# Antibody variants against a bacterial HTH cro/C1-type domain-containing protein

The target is a bacterial HTH cro/C1-type domain-containing protein, or one domain of it: MKNSIKVERARHDLTQEALAERLGVSRQTINSMEKGKYVPSTVLALKLADVFGVGVEALFALEESDWQKG

The starting antibody Fv, numbered sequentially along each chain, is: VH: QVQLVQSGAEVKKPGASVKVSCKASGYTSTRIAINWMRQAPGQGLEWMGWIKKYLDRITYADKFQGRVTFTLDTSISTAYMELSRLRSDDTAVYYCARQDFGGLSEALDYWGQGTLVTVSS VL: DVVMTQSPLSLPVTLGQPASISCRSSQSLLQLLGITFLHWYLQKPGQSPQLLIYLASNRASGVPDRFSGSGSGTDFTLKISRVEAEDVGVYYCMQIAHKRYTFGQGTKLEIK

In silico complex, binder last:
């Protein structure tokens, strides 16, 4: 799954720490999401969309590998 | 209908400050993002910065850093731009614009009518 | 900051003929999800700027379909298929791909 969290955060002049504080998560959680090492829960994904004022599909897109077993 | 109404024209001397107001009406969202631009006579548009109240963030163009301040009074839906230490080359029409909130666009979809600020020596 | 360069800076056009305006950015405006944060504005004589095209290719509400935008990355084009008298004004491209936004210099469209 692709995400544009880093791009949207930068476009809004937010540090990882500032974004993490707004979401009630650690900065390491933000960093892991940006690197694609952590796929957020539905609730966290909706909170991210709310913070940036966009739909969740503006932050995340499926990849071909997301449909493949394994 | 979304409308942005700016304060009237101002004449200032070099070294003074000016504070331009931008009153928004017709908003249905509490997520407020306002951009400020200026246009010197016969010149193009120049971006001065944005205030995104919903994020508690403000960004100024490097050129204006240290001379410009954006504020927002949400109780009266009014944004302010204050420019200090005015010079003659600050003579321009100053615009506020709403940044579209939601979706992918984030375009400046509604603009104020502009405020002429004249700095004369 | 990202430098936006428009050409031409002055564009005299005969009524009913096509017009084309180029905008080039010093950095790519293409984002991970294929979104291009490039907008076009029109400032008619004596008026405030108005949104014309958003995200490189989408017409704003009320904009006639004779206006079209294209491009990605660093090279963008605004086209008018048949110029009308109401199209006179200055056209600006604007990038919002970075936290500090920038406009192109403007292209003044005039009827010849």
């Amino acid at each position: 799954m692709k995400n544009s969290i880093k791009v949207e955060r930068a476009r809004h002049d937010l540090t990882q720490e500032a974004l993490a504080e707004r979401l009630g998560v650690s900065r390491q959680t933000i960093n892991s999401m940006e690197k694609g090492k952590y796929v957020p829960s539905t609730v966290l994904a909706l909170k991210l969309a709310d913070v940036f004022g966009v739909g969740v599909e503006a932050l995340f897109a499926l990849e071909e590998s997301d449909w493949q077993k394994g | 209908q979304v409308q942005l109404v700016q304060s009237g024209a101002e004449v200032k001397k070099p070294g003074a400050s000016v504070k331009v107001s931008c009153k928004a009406s017709g908003y249905t969202s509490t997520r407020i993002a306002i951009n400020w631009m200026r246009q010197a006579p016969g010149q193009g548009l120049e971006w001065m910065g944005w205030i995104k109240k919903y994020l508690d963030r403000i960004t100024y163009a490097d050129k204006f850093q240290g001379r410009v301040t954006f504020t927002l009074d949400t109780s009266i839906s009014t944004a302010y731009m204050e420019l200090s230490r005015l010079r003659s080359d600050d003579t321009a029409v100053y615009y506020c614009a709403r940044q579209d909130f939601g979706g992918l666009s984030e375009a400046l979809d509604y603009w104020g009518q502009g405020t002429l600020v004249t700095v004369s020596s | 900051d990202v430098v936006m360069t428009q050409s031409p800076l002055s564009l005299p056009v005969t009524l009913g003929q096509p017009a084309s305006i180029s905008c080039r950015s010093s950095q790519s405006l293409l984002q991970l999800l294929g979104i291009t944060f490039l907008h076009w504005y029109l400032q008619k004589p004596g008026q405030s700027p108005q949104l014309l095209i958003y995200l490189a290719s989408n017409r704003a509400s009320g904009v006639p379909d004779r206006f079209s935008g294209s491009g990605s990355g660093t090279d963008f084009t605004l086209k008018i298929s048949r110029v009308e008298a109401e199209d006179v004004g200055v056209y600006y491209c604007m990038q919002i791909a970075h936290k500090r936004y920038t406009f192109g210099q403007g292209t003044k469209l005039e009827i010849k």

Every structure and every effect on binding described here comes from a predictive model, and none is measured.

## Heavy E106Q

What happens when heavy E106, in CDR-H3, becomes glutamine?

Predicted affinity rises sharply. The glutamate forms a salt bridge with target R11, but it also lies near the negative charge of target E8. Glutamine, similar in size but neutral, hydrogen-bonds to R11 and to the backbone of target F52 and G53. The gain probably comes from removing the repulsion and supplying an amide that can donate to backbone carbonyls. This variant becomes the parent, the design on which further mutations are made.

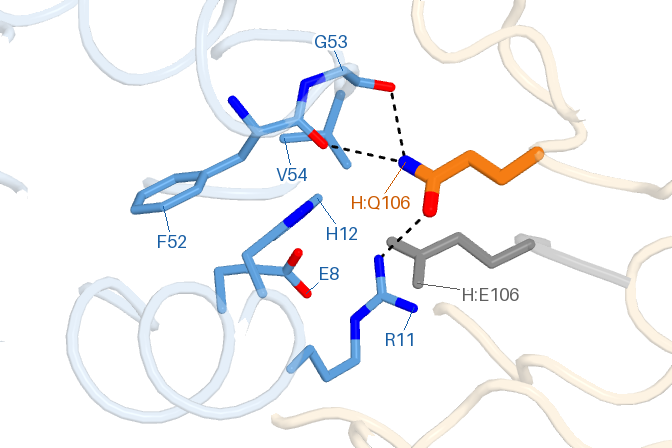
Heavy E106Q, with the old side chain in gray, the new one in orange, and target residues including E8, R11, F52 and G53 in blue. Here and below, any dashes link polar atoms that lie close in one sampled model; the text follows the consensus of the predictions, so the two can differ.

## Heavy R31Q, heavy R57E and light I35M

How does the parent respond to heavy R31Q in CDR-H1, heavy R57E in CDR-H2 and light I35M in CDR-L1 together?

By the model, this variant is far less likely to bind. In the parent, heavy R31 and R57 form salt bridges with target D50 and D13 respectively, while light I35 rests against target A58. The variant cannot be placed reliably, so its contacts are unknown. Lost charge pairing is a plausible cause, but no single mutation can be blamed. The parent stays.

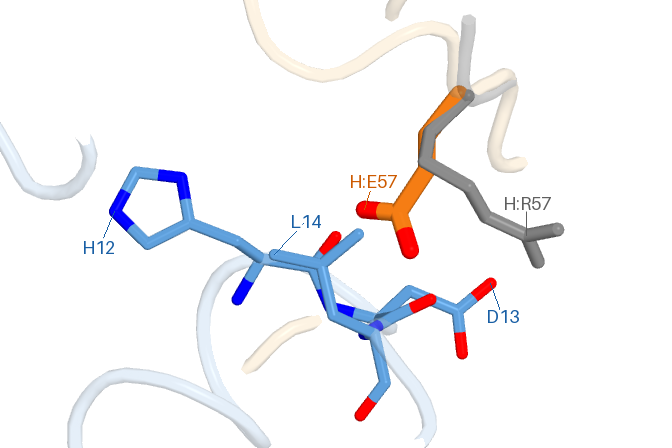
Heavy R57E near target H12, D13 and L14, with the variant overlaid on the parent's pose.

## Light I96D

Does aspartate in place of light I96, in CDR-L3, help or hurt?

The variant is predicted to bind more weakly and is dropped. Either residue hydrogen-bonds to target R11 through its backbone, but with aspartate present, heavy Q106 loses its bonds to R11 and the target F52 backbone. The new charge may disturb the polar network around R11.

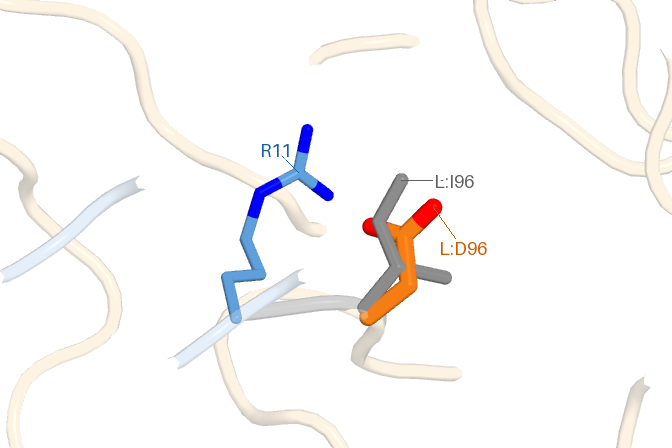
Light I96D beside target R11.

## Heavy R31Y

What does tyrosine do at heavy position 31?

It lowers predicted affinity greatly, and the parent is unchanged. Tyrosine cannot reproduce the arginine's salt bridge with target D50, and the model finds no dependable arrangement for the complex. This suggests that a positive charge here helps anchor the antibody, although the ring's bulk could also matter.

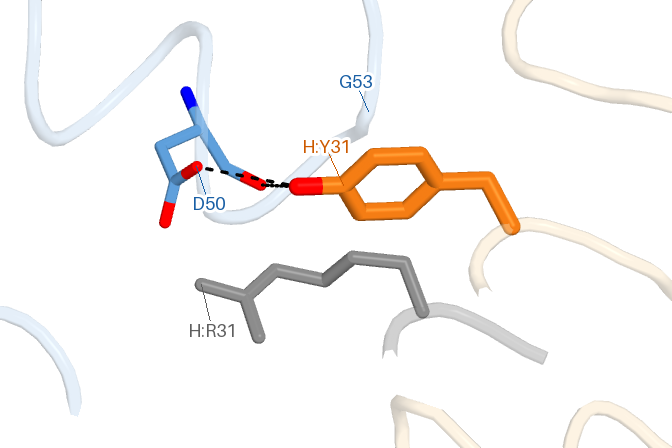
Heavy R31Y with target D50 and G53.

## Heavy R31K

And if heavy R31 becomes lysine?

Predicted affinity is higher, and the mutation is carried forward. Lysine keeps the salt bridge with target D50, lies against that residue and hydrogen-bonds to its backbone. Heavy Y54 also gains a hydrogen bond to the backbone of target V51. Lysine seems to supply the charge that glutamine and tyrosine lack, with a smaller tip that may fit this parent better than arginine's.

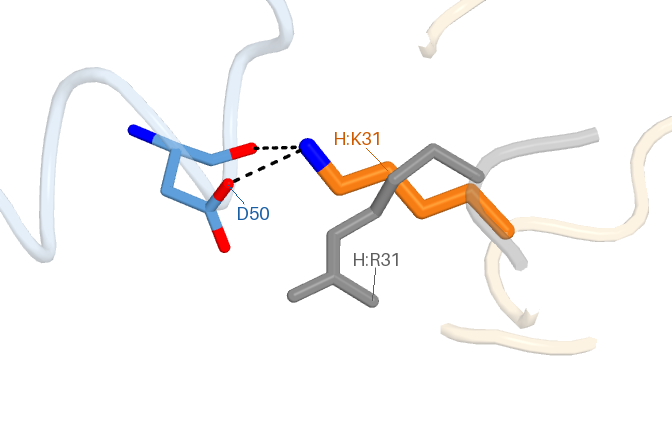
Heavy R31K beside target D50.

## Heavy W50F

How does phenylalanine compare with tryptophan at heavy position 50, in CDR-H2?

Predicted affinity falls, so tryptophan stays. Its broad indole lies against target H12 and D13, whereas phenylalanine makes no consistent contact with the target. The smaller ring probably cannot span the gap.

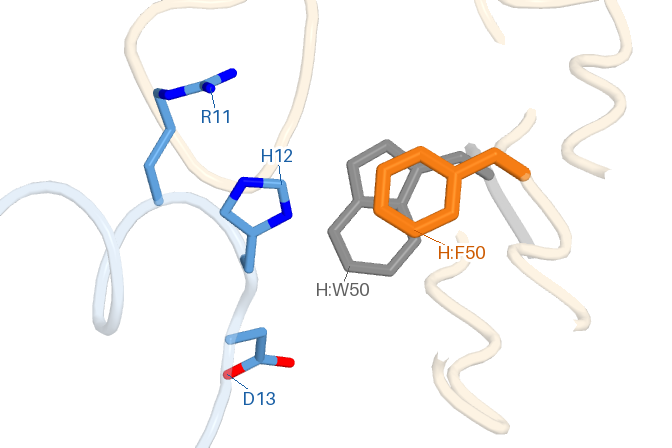
Heavy W50F with target R11, H12 and D13.

## Heavy L104R

What follows from replacing heavy L104, in CDR-H3, with arginine?

Predicted affinity is about the same, and the parent keeps its leucine. That side chain touches target G53 and V54, while arginine shifts along to V54 and G55 without forming a salt bridge. The position appears tolerant, perhaps because arginine's hydrocarbon stem offers much the same contact as leucine.

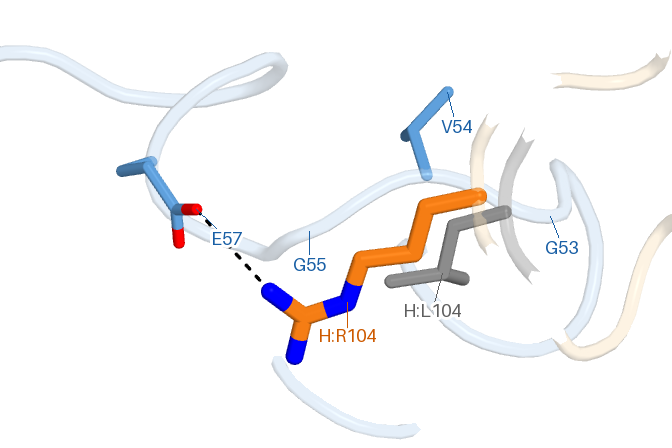
Heavy L104R near target G53, V54, G55 and E57.

## Heavy R57E

What does heavy R57E do on its own?

The model rates this variant less likely to bind, and it is set aside. Arginine forms a salt bridge with target D13, hydrogen-bonds to its backbone and touches target L14. Glutamate retains only the L14 contact and brings a negative charge close to D13. Heavy T59 gains a hydrogen bond to D13, apparently too little to offset the switch from attraction to repulsion.

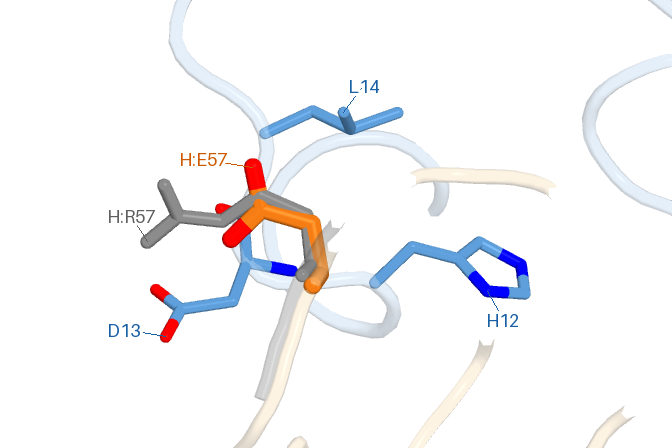
Heavy R57E with target H12, D13 and L14.

## Heavy Q106N

Does shortening heavy Q106 to asparagine matter?

Predicted affinity holds about level, and glutamine remains. Asparagine makes the same hydrogen bonds to target R11 and the backbone of target F52 and G53. Nearby packing shifts: heavy L104 trades target G53 for G55, heavy F101 meets G53, and light F37 meets target E8. A neutral amide seems to count for more here than its exact length.

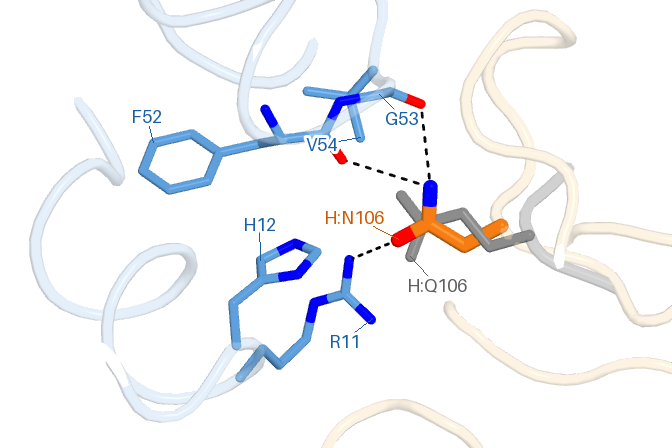
Heavy Q106N among target R11, H12, F52, G53 and V54.

## Heavy K52Q

What is the effect of glutamine in place of heavy K52, in CDR-H2?

The variant is predicted to bind far more weakly and is not kept. Lysine hydrogen-bonds to target H12, while glutamine finds no lasting partner on the target. In the same loop, heavy L55 loses its backbone hydrogen bond to target R22, and heavy D56 loses its salt bridge with that residue. The lysine may therefore help seat the whole loop.

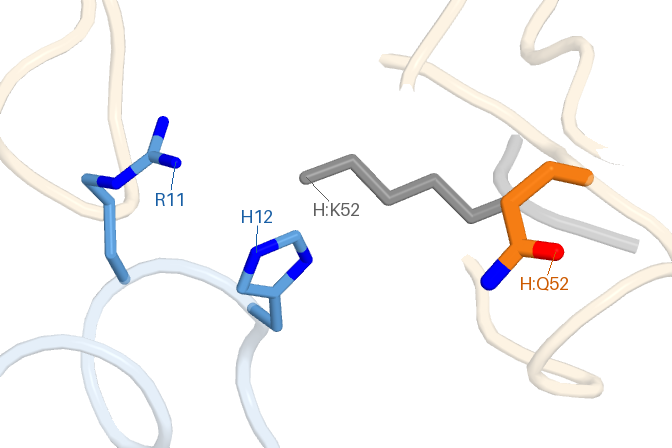
Heavy K52Q near target R11 and H12.

## Heavy K52S

How does serine fare at the same position?

Predicted affinity again falls steeply, so lysine stays. Serine gives up the bond to target H12 and gains no stable contact in return. The salt bridge from heavy D56 to target R22 disappears, as does the packing of heavy K31 against target D50. With both serine and glutamine, heavy T59 gains a bond to target D13 without rescuing the design. Polarity alone seems insufficient, which points to lysine's reach, its charge or both.

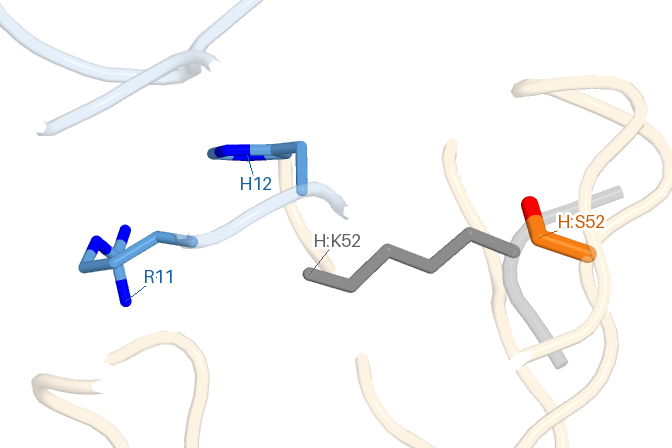
Heavy K52S near target R11 and H12.

## Heavy R57Y

What if heavy R57 becomes tyrosine?

Predicted affinity is much lower, and arginine is retained. The ring lies against target D13, L14 and A18, but the salt bridge to D13 and the hydrogen bond to its backbone are gone. Wider packing and a new bond from heavy T59 to D13 apparently cannot replace them. The contacts do not explain why tyrosine costs more than glutamate does.

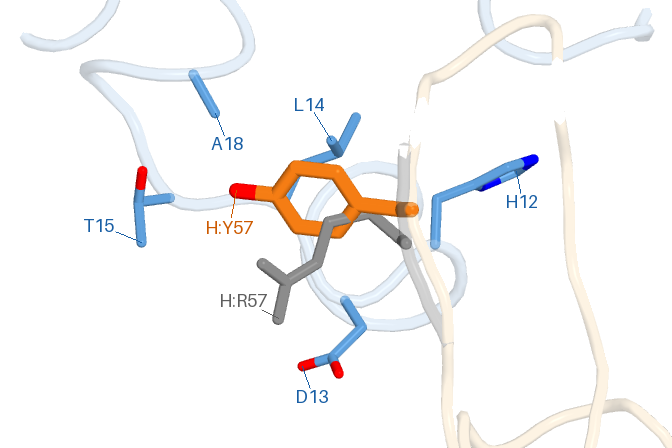
Heavy R57Y with target H12, D13, L14, T15 and A18.

## Light F37Y

What comes of adding a hydroxyl to light F37, in CDR-L1, to make tyrosine?

This variant is predicted to bind more tightly and becomes the parent. Phenylalanine only leans on target R11. Tyrosine lies against both E8 and R11 of that target helix and hydrogen-bonds to each. Its hydroxyl can both donate and accept, which probably suits an acid and a base side by side.

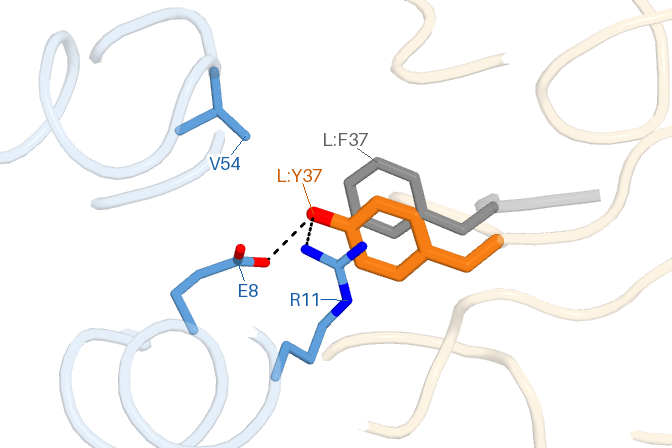
Light F37Y with target E8, R11 and V54.

## Light Y37S

How does the design respond when light Y37 becomes serine?

It is far less likely to bind, according to the model, and tyrosine stays. No trustworthy placement emerges, so serine's contacts cannot be read. Serine has a hydroxyl too, but it presumably can neither reach target E8 and R11 nor cover them as the ring does.

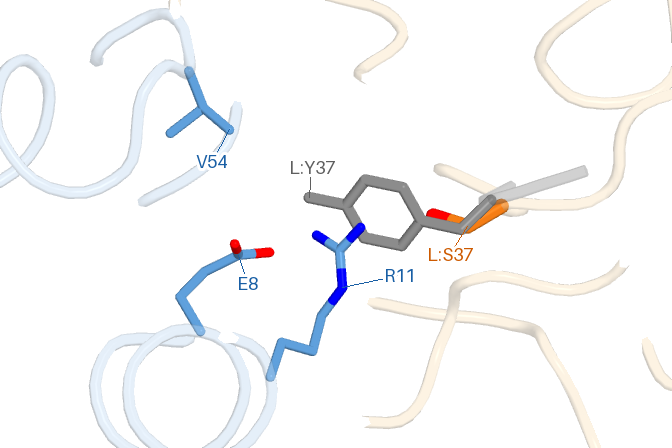
Light Y37S with target E8, R11 and V54.

## Light Y37Q

What about glutamine at light position 37?

Predicted affinity drops a long way, leaving the parent in place. Glutamine still touches target R11 but lacks tyrosine's hydrogen bonds and its packing against target E8. Elsewhere, heavy Y54 and Q106 lose their bonds to the backbone of target V51 and G53 respectively, and heavy L104 leaves target V54. Together, the variants here suggest that the rigid ring is the main requirement and the hydroxyl a further benefit.

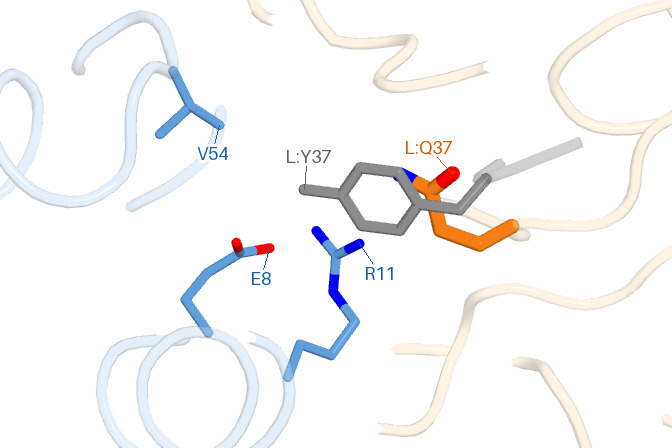
Light Y37Q with target E8, R11 and V54.

## Heavy L104R, light Q31R and light L33G

What results from combining heavy L104R with the CDR-L1 mutations light Q31R and light L33G?

Predicted affinity rises, and all three mutations are kept. Heavy R104 touches target V54 as leucine does. Light R31 keeps glutamine's contact with target V7 but loses its hydrogen bond to target E8. Light L33 covers target K2 to S4 and A58 to A61, whereas glycine only grazes E57 and A58. Meanwhile, neighbouring light L32 gains contact with target N3 and A58.

Glycine's flexibility may let the loop settle with L32 on much of the patch that L33 vacates. Heavy L104R alone makes little difference in an earlier parent, which hints at the light chain, but neither light mutation is tested separately and the gain belongs to the combination.

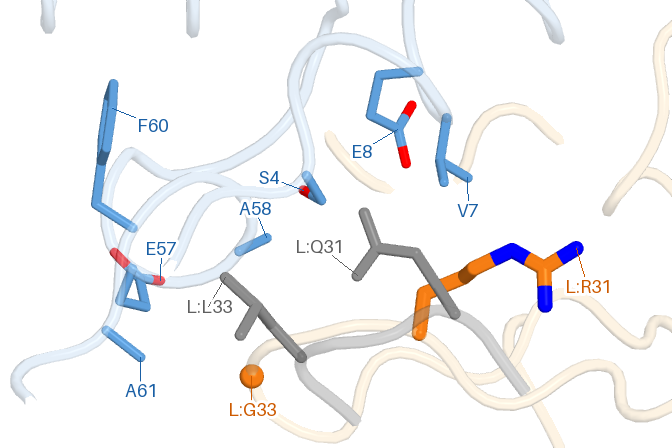
Light L33G and light Q31R with target S4, V7, E8, E57, A58, F60 and A61.

## The resulting design and what the predictions favor

The best design carries heavy R31K, L104R and E106Q with light Q31R, L33G and F37Y, and it is predicted to bind far more tightly than the start. Its sequence is: VH: QVQLVQSGAEVKKPGASVKVSCKASGYTSTKIAINWMRQAPGQGLEWMGWIKKYLDRITYADKFQGRVTFTLDTSISTAYMELSRLRSDDTAVYYCARQDFGGRSQALDYWGQGTLVTVSS VL: DVVMTQSPLSLPVTLGQPASISCRSSQSLLRLGGITYLHWYLQKPGQSPQLLIYLASNRASGVPDRFSGSGSGTDFTLKISRVEAEDVGVYYCMQIAHKRYTFGQGTKLEIK

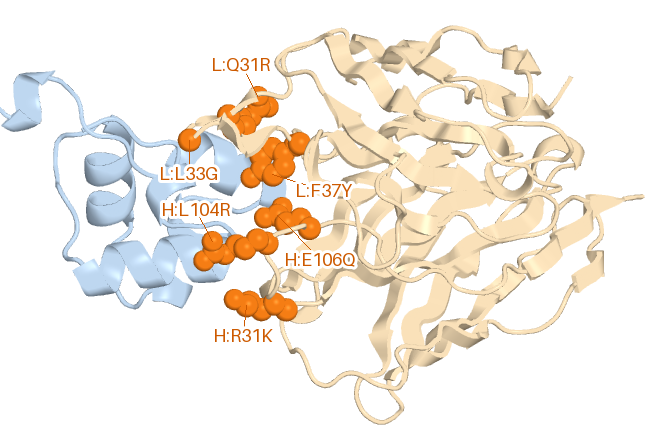
The whole final complex, with the target in pale blue, the antibody in pale orange and the side chains that differ from the start as orange spheres.

Around target E8 and R11, the predictions favor neutral hydrogen-bonding groups: tyrosine at light 37 and an amide at heavy 106, where glutamine and asparagine do about equally well. They favor positive charges opposite the target's aspartates, with lysine at heavy 31 facing D50 and arginine at heavy 57 facing D13. Target H12 is best served by lysine at heavy 52 and the large ring of tryptophan at heavy 50. A CDR-L1 leucine, light L32 in the final design, covers the patch formed by target N3, S4 and A58 to A61, while heavy 104 accepts leucine or arginine.

The predictions argue against acids at heavy 57, heavy 106 and light 96, against removing the positive side chains at heavy 31, 52 and 57, and against shrinking the ring at heavy 50 or losing it at light 37.